The target is a stress-response A/B barrel domain-containing protein from Hypocreales, possibly one domain of it: MLTTPPRTCFEHHSIDSRPDHRYSNQQTKKMAPVTHIVLFEFKPEVTKTQRDELSAEMLGLKDKCIHSKTQKPYILRSSGGTDNSIEGLQHGITHAFVVEFASVEDRQYYVKEDPAHIAFVNKLFPFLAKPYIIDFTPGEFN

The starting design is a 71-residue helical minibinder: MEVEEVYRMIEELAEELAEKGLTKEEARKAFKEYAKENGLDENKSHWYTTVFMYSFEEAQEKVEEERKKSQ

Predicted complex (target, then binder):
């Protein structure tokens, strides 16, 4: 018997897609997951080497950002890249990053308190022409 | 100006305005005027405004929690 079952791709829907075991039955905004999107335009004099180093540092925050209360990493996922869209609607933005948090509280800590994030922002800001932030809770349209 | 100093200024203003009972829209407008008066980098305006609104929302929640305790 050298073959795996034909359905090893596991396309069956046997898993509850709800996050976190529904610890918050009230689904308060504080417990809601947050997707944090940061968009950059670098100043014209910033070199590719500099942009690449800053991009790697941004992605590295997932490992460096430790919540002071738990002493554990709290960024669920972090990804990013340079724009490769074809529609021509990027409006000067060249770099995008997507950071996912399990809760509003974790996003608040990241933005306002996390010393690794704050140190990175201090390093980053002189290189940016324009930064933008858009955050949302998946599935919520208000 | 260093980001930590800007964030401290933001936190103080957010707490003050929440205690005064401003709405989110009123607070956003007040922050934008405050940022001009204090010379915050206009190219980072969206970033600072975003952080301010997070701090203001948190401060609003603290005010509401204090009112529940007094009832």
């Amino acid at each position: 018997m050298l073959t795996t079952p034909p359905r090893t791709c596991f396309e069956h829907h046997s898993i509850d897609s709800r996050p976190d075991h529904r610890y918050s039955n009230q689904q308060t905004k504080k417990m809601a997951p947050v997707t944090h999107i940061v968009l950059f335009e670098f100043k014209p004099e910033v070199t590719k080497t500099q942009r690449d180093e800053l991009s790697a540092e941004m992605l590295g925050l997932k490992d460096k950002c430790i919540h002071s209360k738990t002493q554990k990493p709290y960024i669920l996922r972090s990804s990013g890249g340079t724009d490769n869209s074809i529609e021509g609607l990027q409006h000067g933005i060249t770099h995008a990053f997507v950071v996912e948090f399990a809760s509003v509280e974790d996003r608040q800590y990241y933005v306002k308190e996390d010393p690794a994030h704050i140190a990175f922002v201090n390093k980053l800001f002189p290189f940016l022409a324009k930064p933008y932030i858009i955050d949302f809770t998946p599935g919520e349209f208000n | 100006m260093e980001v930590e100093e800007v964030y401290r200024m933001i936190e103080e203003l957010a707490e003050e305005l929440a205690e005064k009972g401003l709405t989110k829209e009123e607070a956003r407008k007040a922050f934008k005027e405050y940022a001009k008066e204090n010379g915050l980098d206009e190219n980072k305006s969206h970033w600072y405004t975003t952080v301010f609104m997070y701090s203001f929302e948190e401060a609003q929640e603290k005010v509401e929690e204090e009112r529940k305790k007094s009832q």

The site spans a helical stretch of the target and the neighboring strands. Its hydrophobic center includes V111, I118, V121, F125, P131 and I133, bordered by polar K30, R107, Q108, K112, N122 and D135. The binder meets it with helices 1 and 3 and the loop before helix 3.

All structures and effects on binding here are computed from a model's assessment of the interface, not measured. Each variant mutates the template, meaning the best binder so far.

## E2L/K44F

What happens when E2L/K44F makes two charged loop residues hydrophobic?

Predicted affinity is lower. In the template, E2 grazes target N122, while K44 rests against target F125 and P131 and hydrogen-bonds to the L128 backbone. The variant cannot be placed reliably, and neither mutation can be blamed alone.

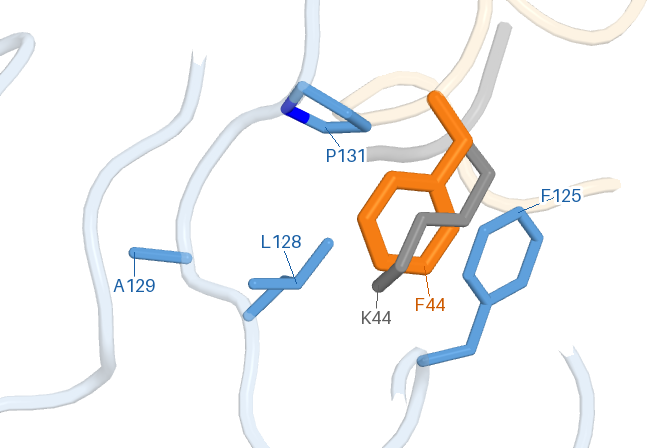
K44F beside target F125, L128, A129 and P131, with the old side chain gray, the new one orange and target residues blue. In every panel, a dashed line is a polar contact in that particular model; the discussion ignores those that don't recur across predictions.

## K44F/E58D

How does the pairing K44F/E58D fare?

It is computed to be favorable and becomes the template. F44 trades lysine's hydrogen bond for packing against target L128, alongside F125 and P131, a nonpolar patch that plausibly suits a ring. The shorter D58 keeps the salt bridge to target K112 and adds packing and a hydrogen bond with Q108, while binder S55 loses its hydrogen bond to K112. Either mutation could supply the gain.

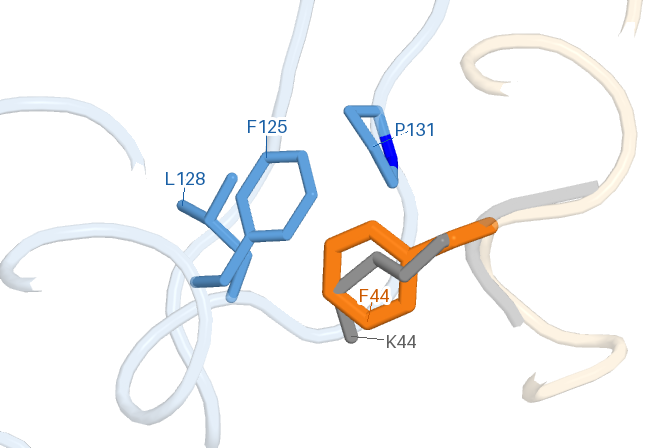
K44F with target F125, L128 and P131.

## F44D/V51T

What does the added polarity of F44D/V51T do?

Predicted affinity is far lower, and no dependable pose emerges. Aspartate brings a charge to F44's nonpolar patch, and threonine brings a hydroxyl to where V51 meets target V111. Both may be costly to bury.

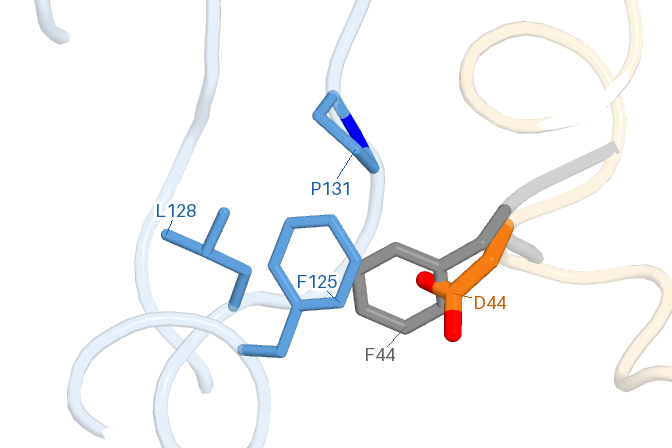
F44D, overlaid on the template's pose, near target F125, L128 and P131.

## Y54A

What if Y54A trims a ring to a methyl group?

The mutation is computed to be unfavorable. Y54 hydrogen-bonds to target R107 and D135 and lies against R107 and Q108. Alanine retains the backbone hydrogen bond to Q108 and touches target K112, apparently too little to replace the ring and hydroxyl. Binder E11 also loses its salt bridge to K112, and binder W47 its contact with target V38.

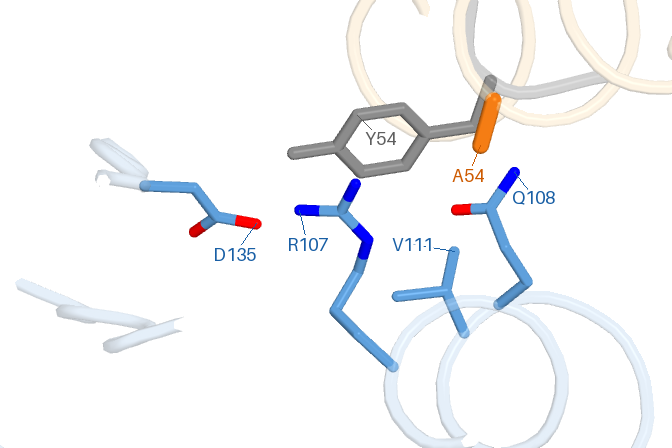
Y54A among target R107, Q108, V111 and D135.

## D58N

How does the interface respond to D58N?

Predicted affinity is much lower. D58 engages target Q108 and K112, whereas the variant has no reliable placement. Asparagine is similar in size but neutral, which suggests that the charge facing K112 matters.

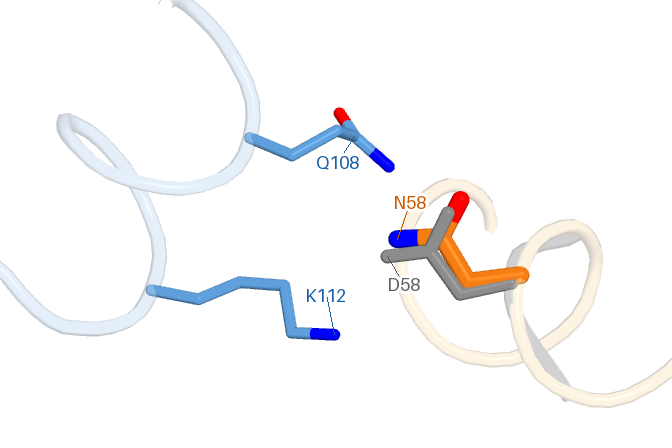
D58N, superimposed on the template's pose, beside target Q108 and K112.

## F44D/S55P

What comes of F44D/S55P?

The pair is computed to be strongly unfavorable, leaving the binding mode uncertain. The ring against target F125, L128 and P131 is again removed. S55 only brushes target K112, but proline could distort binder helix 3.

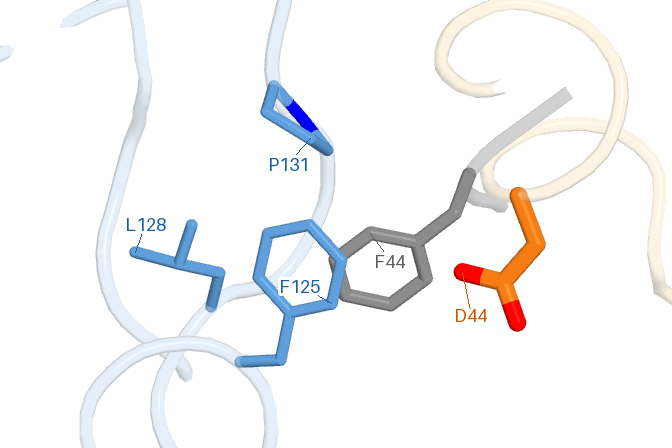
F44D, laid onto the template's pose, with target F125, L128 and P131.

## E11R/A35R

What is the effect of two new arginines, E11R/A35R?

Predicted affinity is higher, and both are carried forward. E11's salt bridge to target K112 disappears, R11 makes no lasting target contact, and position 35 makes none before or after. The contacts do not explain the gain.

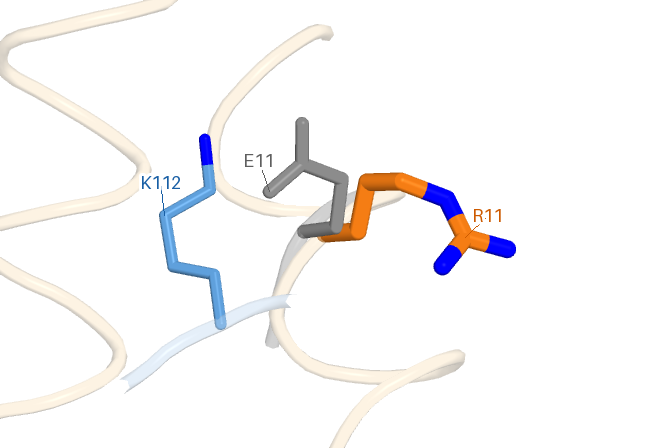
E11R and target K112.

## E4N/S55D

Where does E4N/S55D lead?

It leads to far lower predicted affinity, without a trustworthy pose. E4 lies against target I118 and hydrogen-bonds to N122, contacts the shorter asparagine may not reach. Aspartate at 55 could in principle pair with target K112, but both new residues are also relatively poor helix formers.

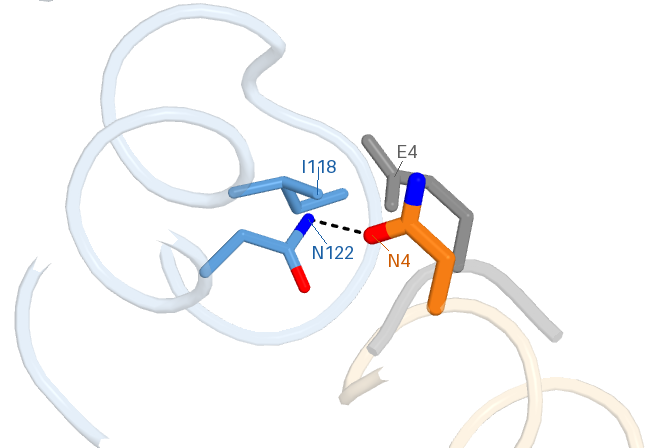
E4N near target I118 and N122.

## Y54W

What if Y54W enlarges the ring?

This is computed to be highly unfavorable, and the binder's position becomes unclear. Tryptophan lacks the hydroxyl that suits target R107 and D135, and its bulk may fit poorly against Q108 and V111.

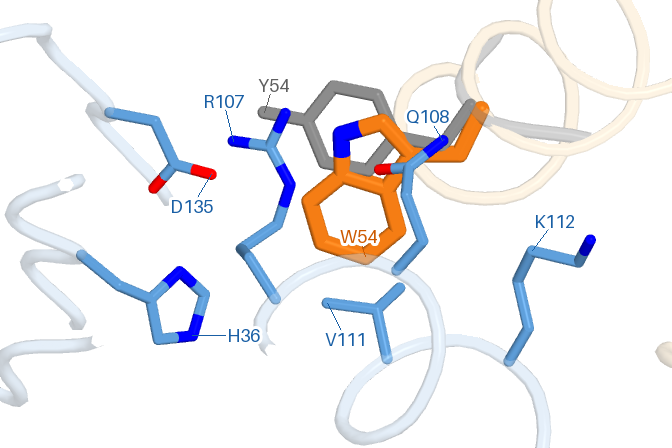
Y54W, overlaid on the template's pose, among target R107, Q108, V111 and D135.

## N43Q/W47M

How does N43Q/W47M compare with the template?

Its predicted affinity is much lower. N43 only skims the target, but W47 nestles among target V38, V121, F125, P131 and I133. Losing that broad ring is the likelier cause, though the mutations are not separated and the variant's pose is unreliable.

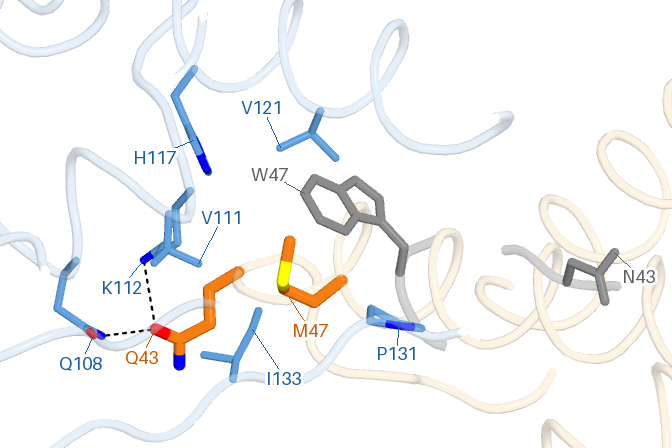
N43Q/W47M with target V111, H117, V121, P131 and I133.

## E2S/E4S

What follows when E2S/E4S shortens two glutamates?

The change is computed to be very unfavorable, with no convincing pose. E2 has little contact to lose, so the loss may stem from E4, whose reach to target I118 and N122 serine probably cannot match.

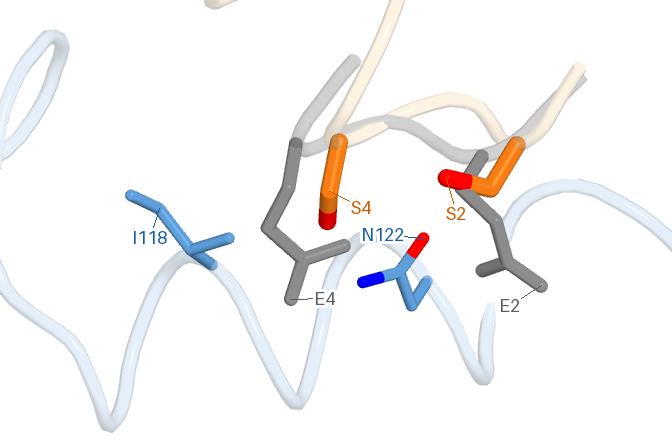
E2S/E4S, superimposed on the template's pose, near target I118 and N122.

## V3A/W47Y

What do the smaller side chains of V3A/W47Y do?

Predicted affinity is far lower, and no clear binding mode remains. In the template, V3 and W47 both touch target V121 and F125. Shrinking both may leave this hydrophobic surface poorly covered, even with an aromatic residue at 47.

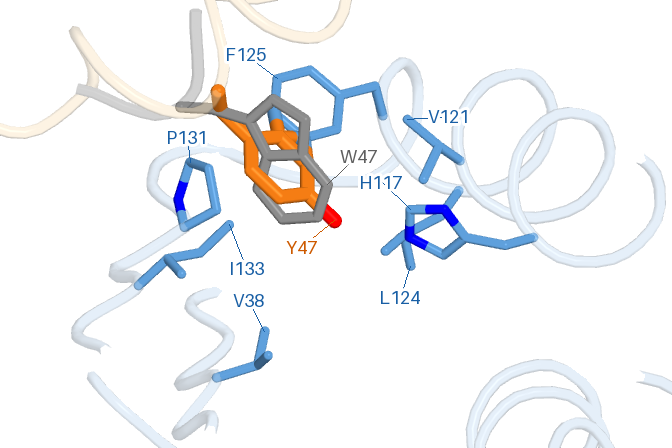
W47Y among target V38, V121, F125, P131 and I133.

## W47L

How does W47L fare on its own?

It is computed to be strongly unfavorable, and the variant cannot be positioned with confidence. Leucine is nonpolar but probably cannot span target V121, F125, P131 and I133 as the flat indole does. Hydrophobicity alone seems insufficient here.

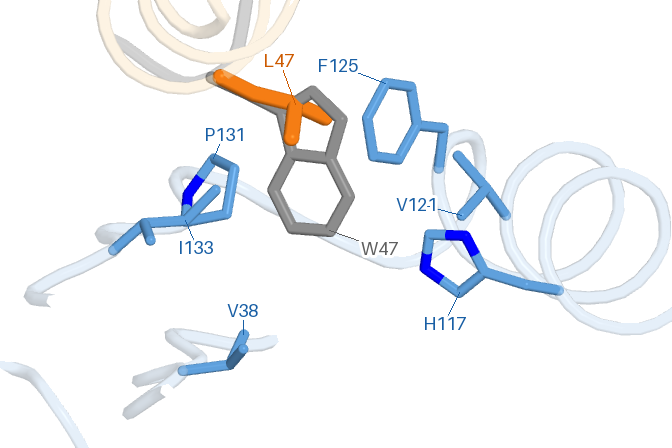
W47L, laid onto the template's pose, with target V121, F125, P131 and I133.

## Y48W

What if Y48W enlarges the neighboring ring?

Predicted affinity is much higher, making this the new template. Both residues lie against target F125, which the larger indole may cover better. Elsewhere, binder R11 gains a hydrogen bond to the target K112 backbone, and binder E57 one to target Q108. Binder V3 loses its contact with F125 and its backbone hydrogen bond to target N122, and binder W47 leaves target V38. The benefit may therefore involve a wider adjustment.

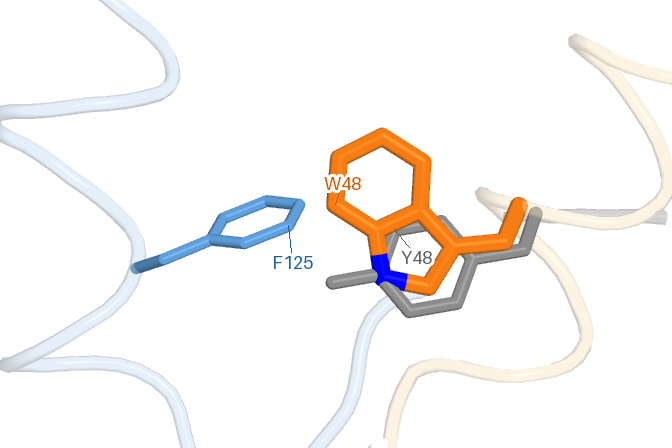
Y48W beside target F125.

## E4F

What does E4F do by adding a ring to helix 1?

It is computed to be highly unfavorable. F4 keeps glutamate's contact with target I118 and adds A119 and N122, but the binder shifts. New contacts form with target K112 and A129, while binder H46 loses its packing on target Y132 and I133 and its hydrogen bond to the I133 backbone. That loss plausibly outweighs the gains.

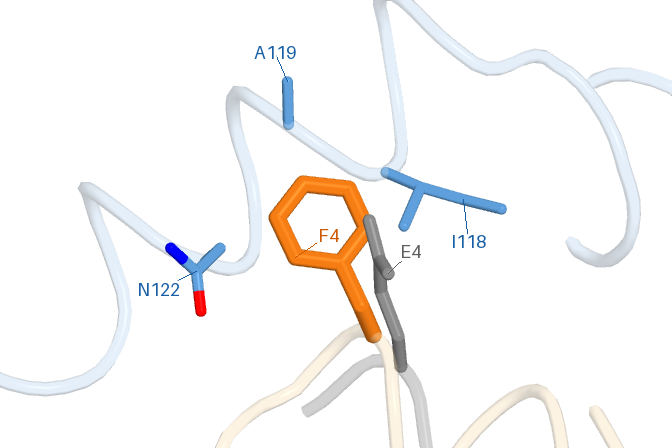
E4F with target I118, A119 and N122.

## H46D/S55R

How do the new charges of H46D/S55R play out?

Predicted affinity is far lower, and the pose is uncertain. Aspartate lacks the ring that H46 sets against target Y132 and I133. Arginine puts a positive charge where S55 touches target K112, possibly repelling it.

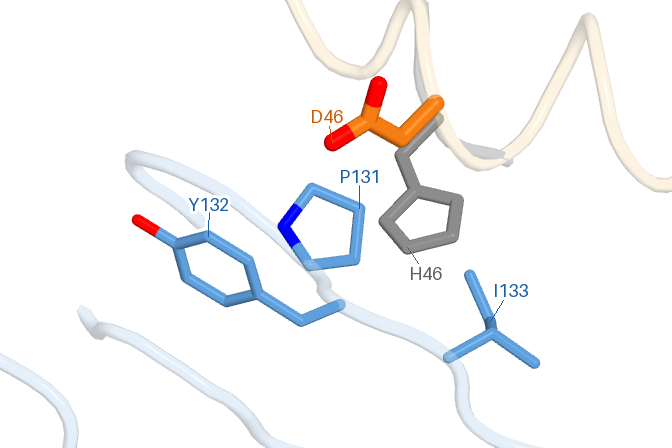
H46D, overlaid on the template's pose, near target P131, Y132 and I133.

## Y54N

What happens when Y54N substitutes a small polar side chain?

The mutation is computed to be very unfavorable, with no dependable placement. Asparagine can hydrogen-bond, but is probably too short to reach target R107 and D135, and has no ring to lay against V111.

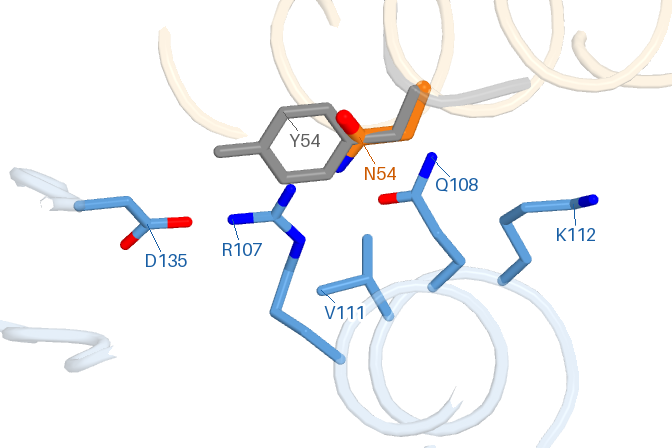
Y54N, superimposed on the template's pose, among target R107, Q108, V111 and D135.

## H46Q/K69A

What results from H46Q/K69A?

Predicted affinity is much lower. Q46 preserves the hydrogen bond to the target I133 backbone but loses histidine's packing on Y132 and I133, and binder D58 lets go of target Q108. Position 69 has no lasting target contact either way, so H46Q is the likelier cause, though it is not tested alone.

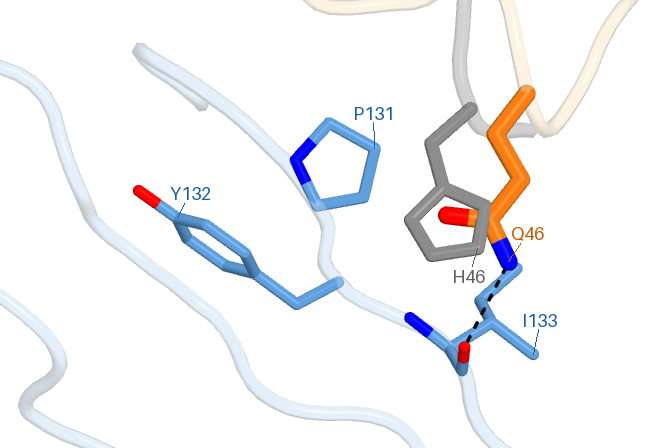
H46Q beside target P131, Y132 and I133.

## What the target wants

The best design carries E11R/A35R/K44F/Y48W/E58D, with a confidently modelled interface and far higher predicted affinity than the start: MEVEEVYRMIRELAEELAEKGLTKEEARKAFKEYRKENGLDENFSHWWTTVFMYSFEDAQEKVEEERKKSQ

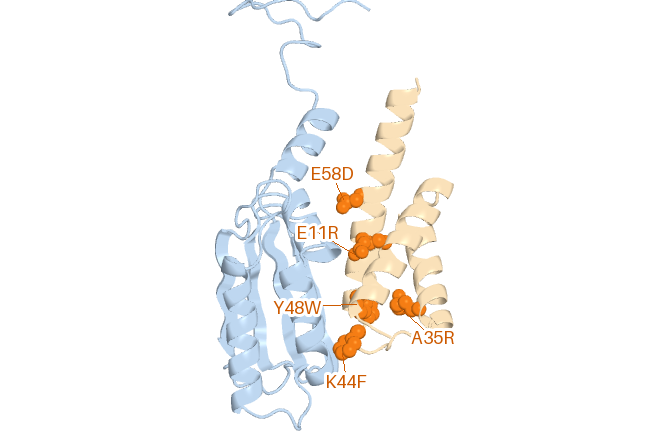
The final complex, with the target pale blue, the binder pale orange and side chains that differ from the start as orange spheres.

The predictions favor an aromatic face on and just before binder helix 3. F44 covers target F125, L128 and P131, with binder W48 also against F125. W47 spans target V111, H117, F125 and I133. H46 combines packing on target Y132 and I133 with a hydrogen bond to the I133 backbone. At binder position 54, tyrosine is preferred to alanine, asparagine and tryptophan, probably because it both packs and hydrogen-bonds to target R107 and D135.

At the rim, the favored design uses acidic side chains: D58 meets target K112 and Q108, E57 meets Q108, and E61 pairs with target K30. On binder helix 1, V3 touches target N122, E4 and Y7 rest against target I118, and R11 reaches the K112 backbone.

The predictions argue against shrinking W47, replacing Y54, neutralizing D58 or putting phenylalanine at binder position 4. Less directly, paired mutations also caution against aspartate at 44, replacing H46, shortening E4, and proline or a charge at 55.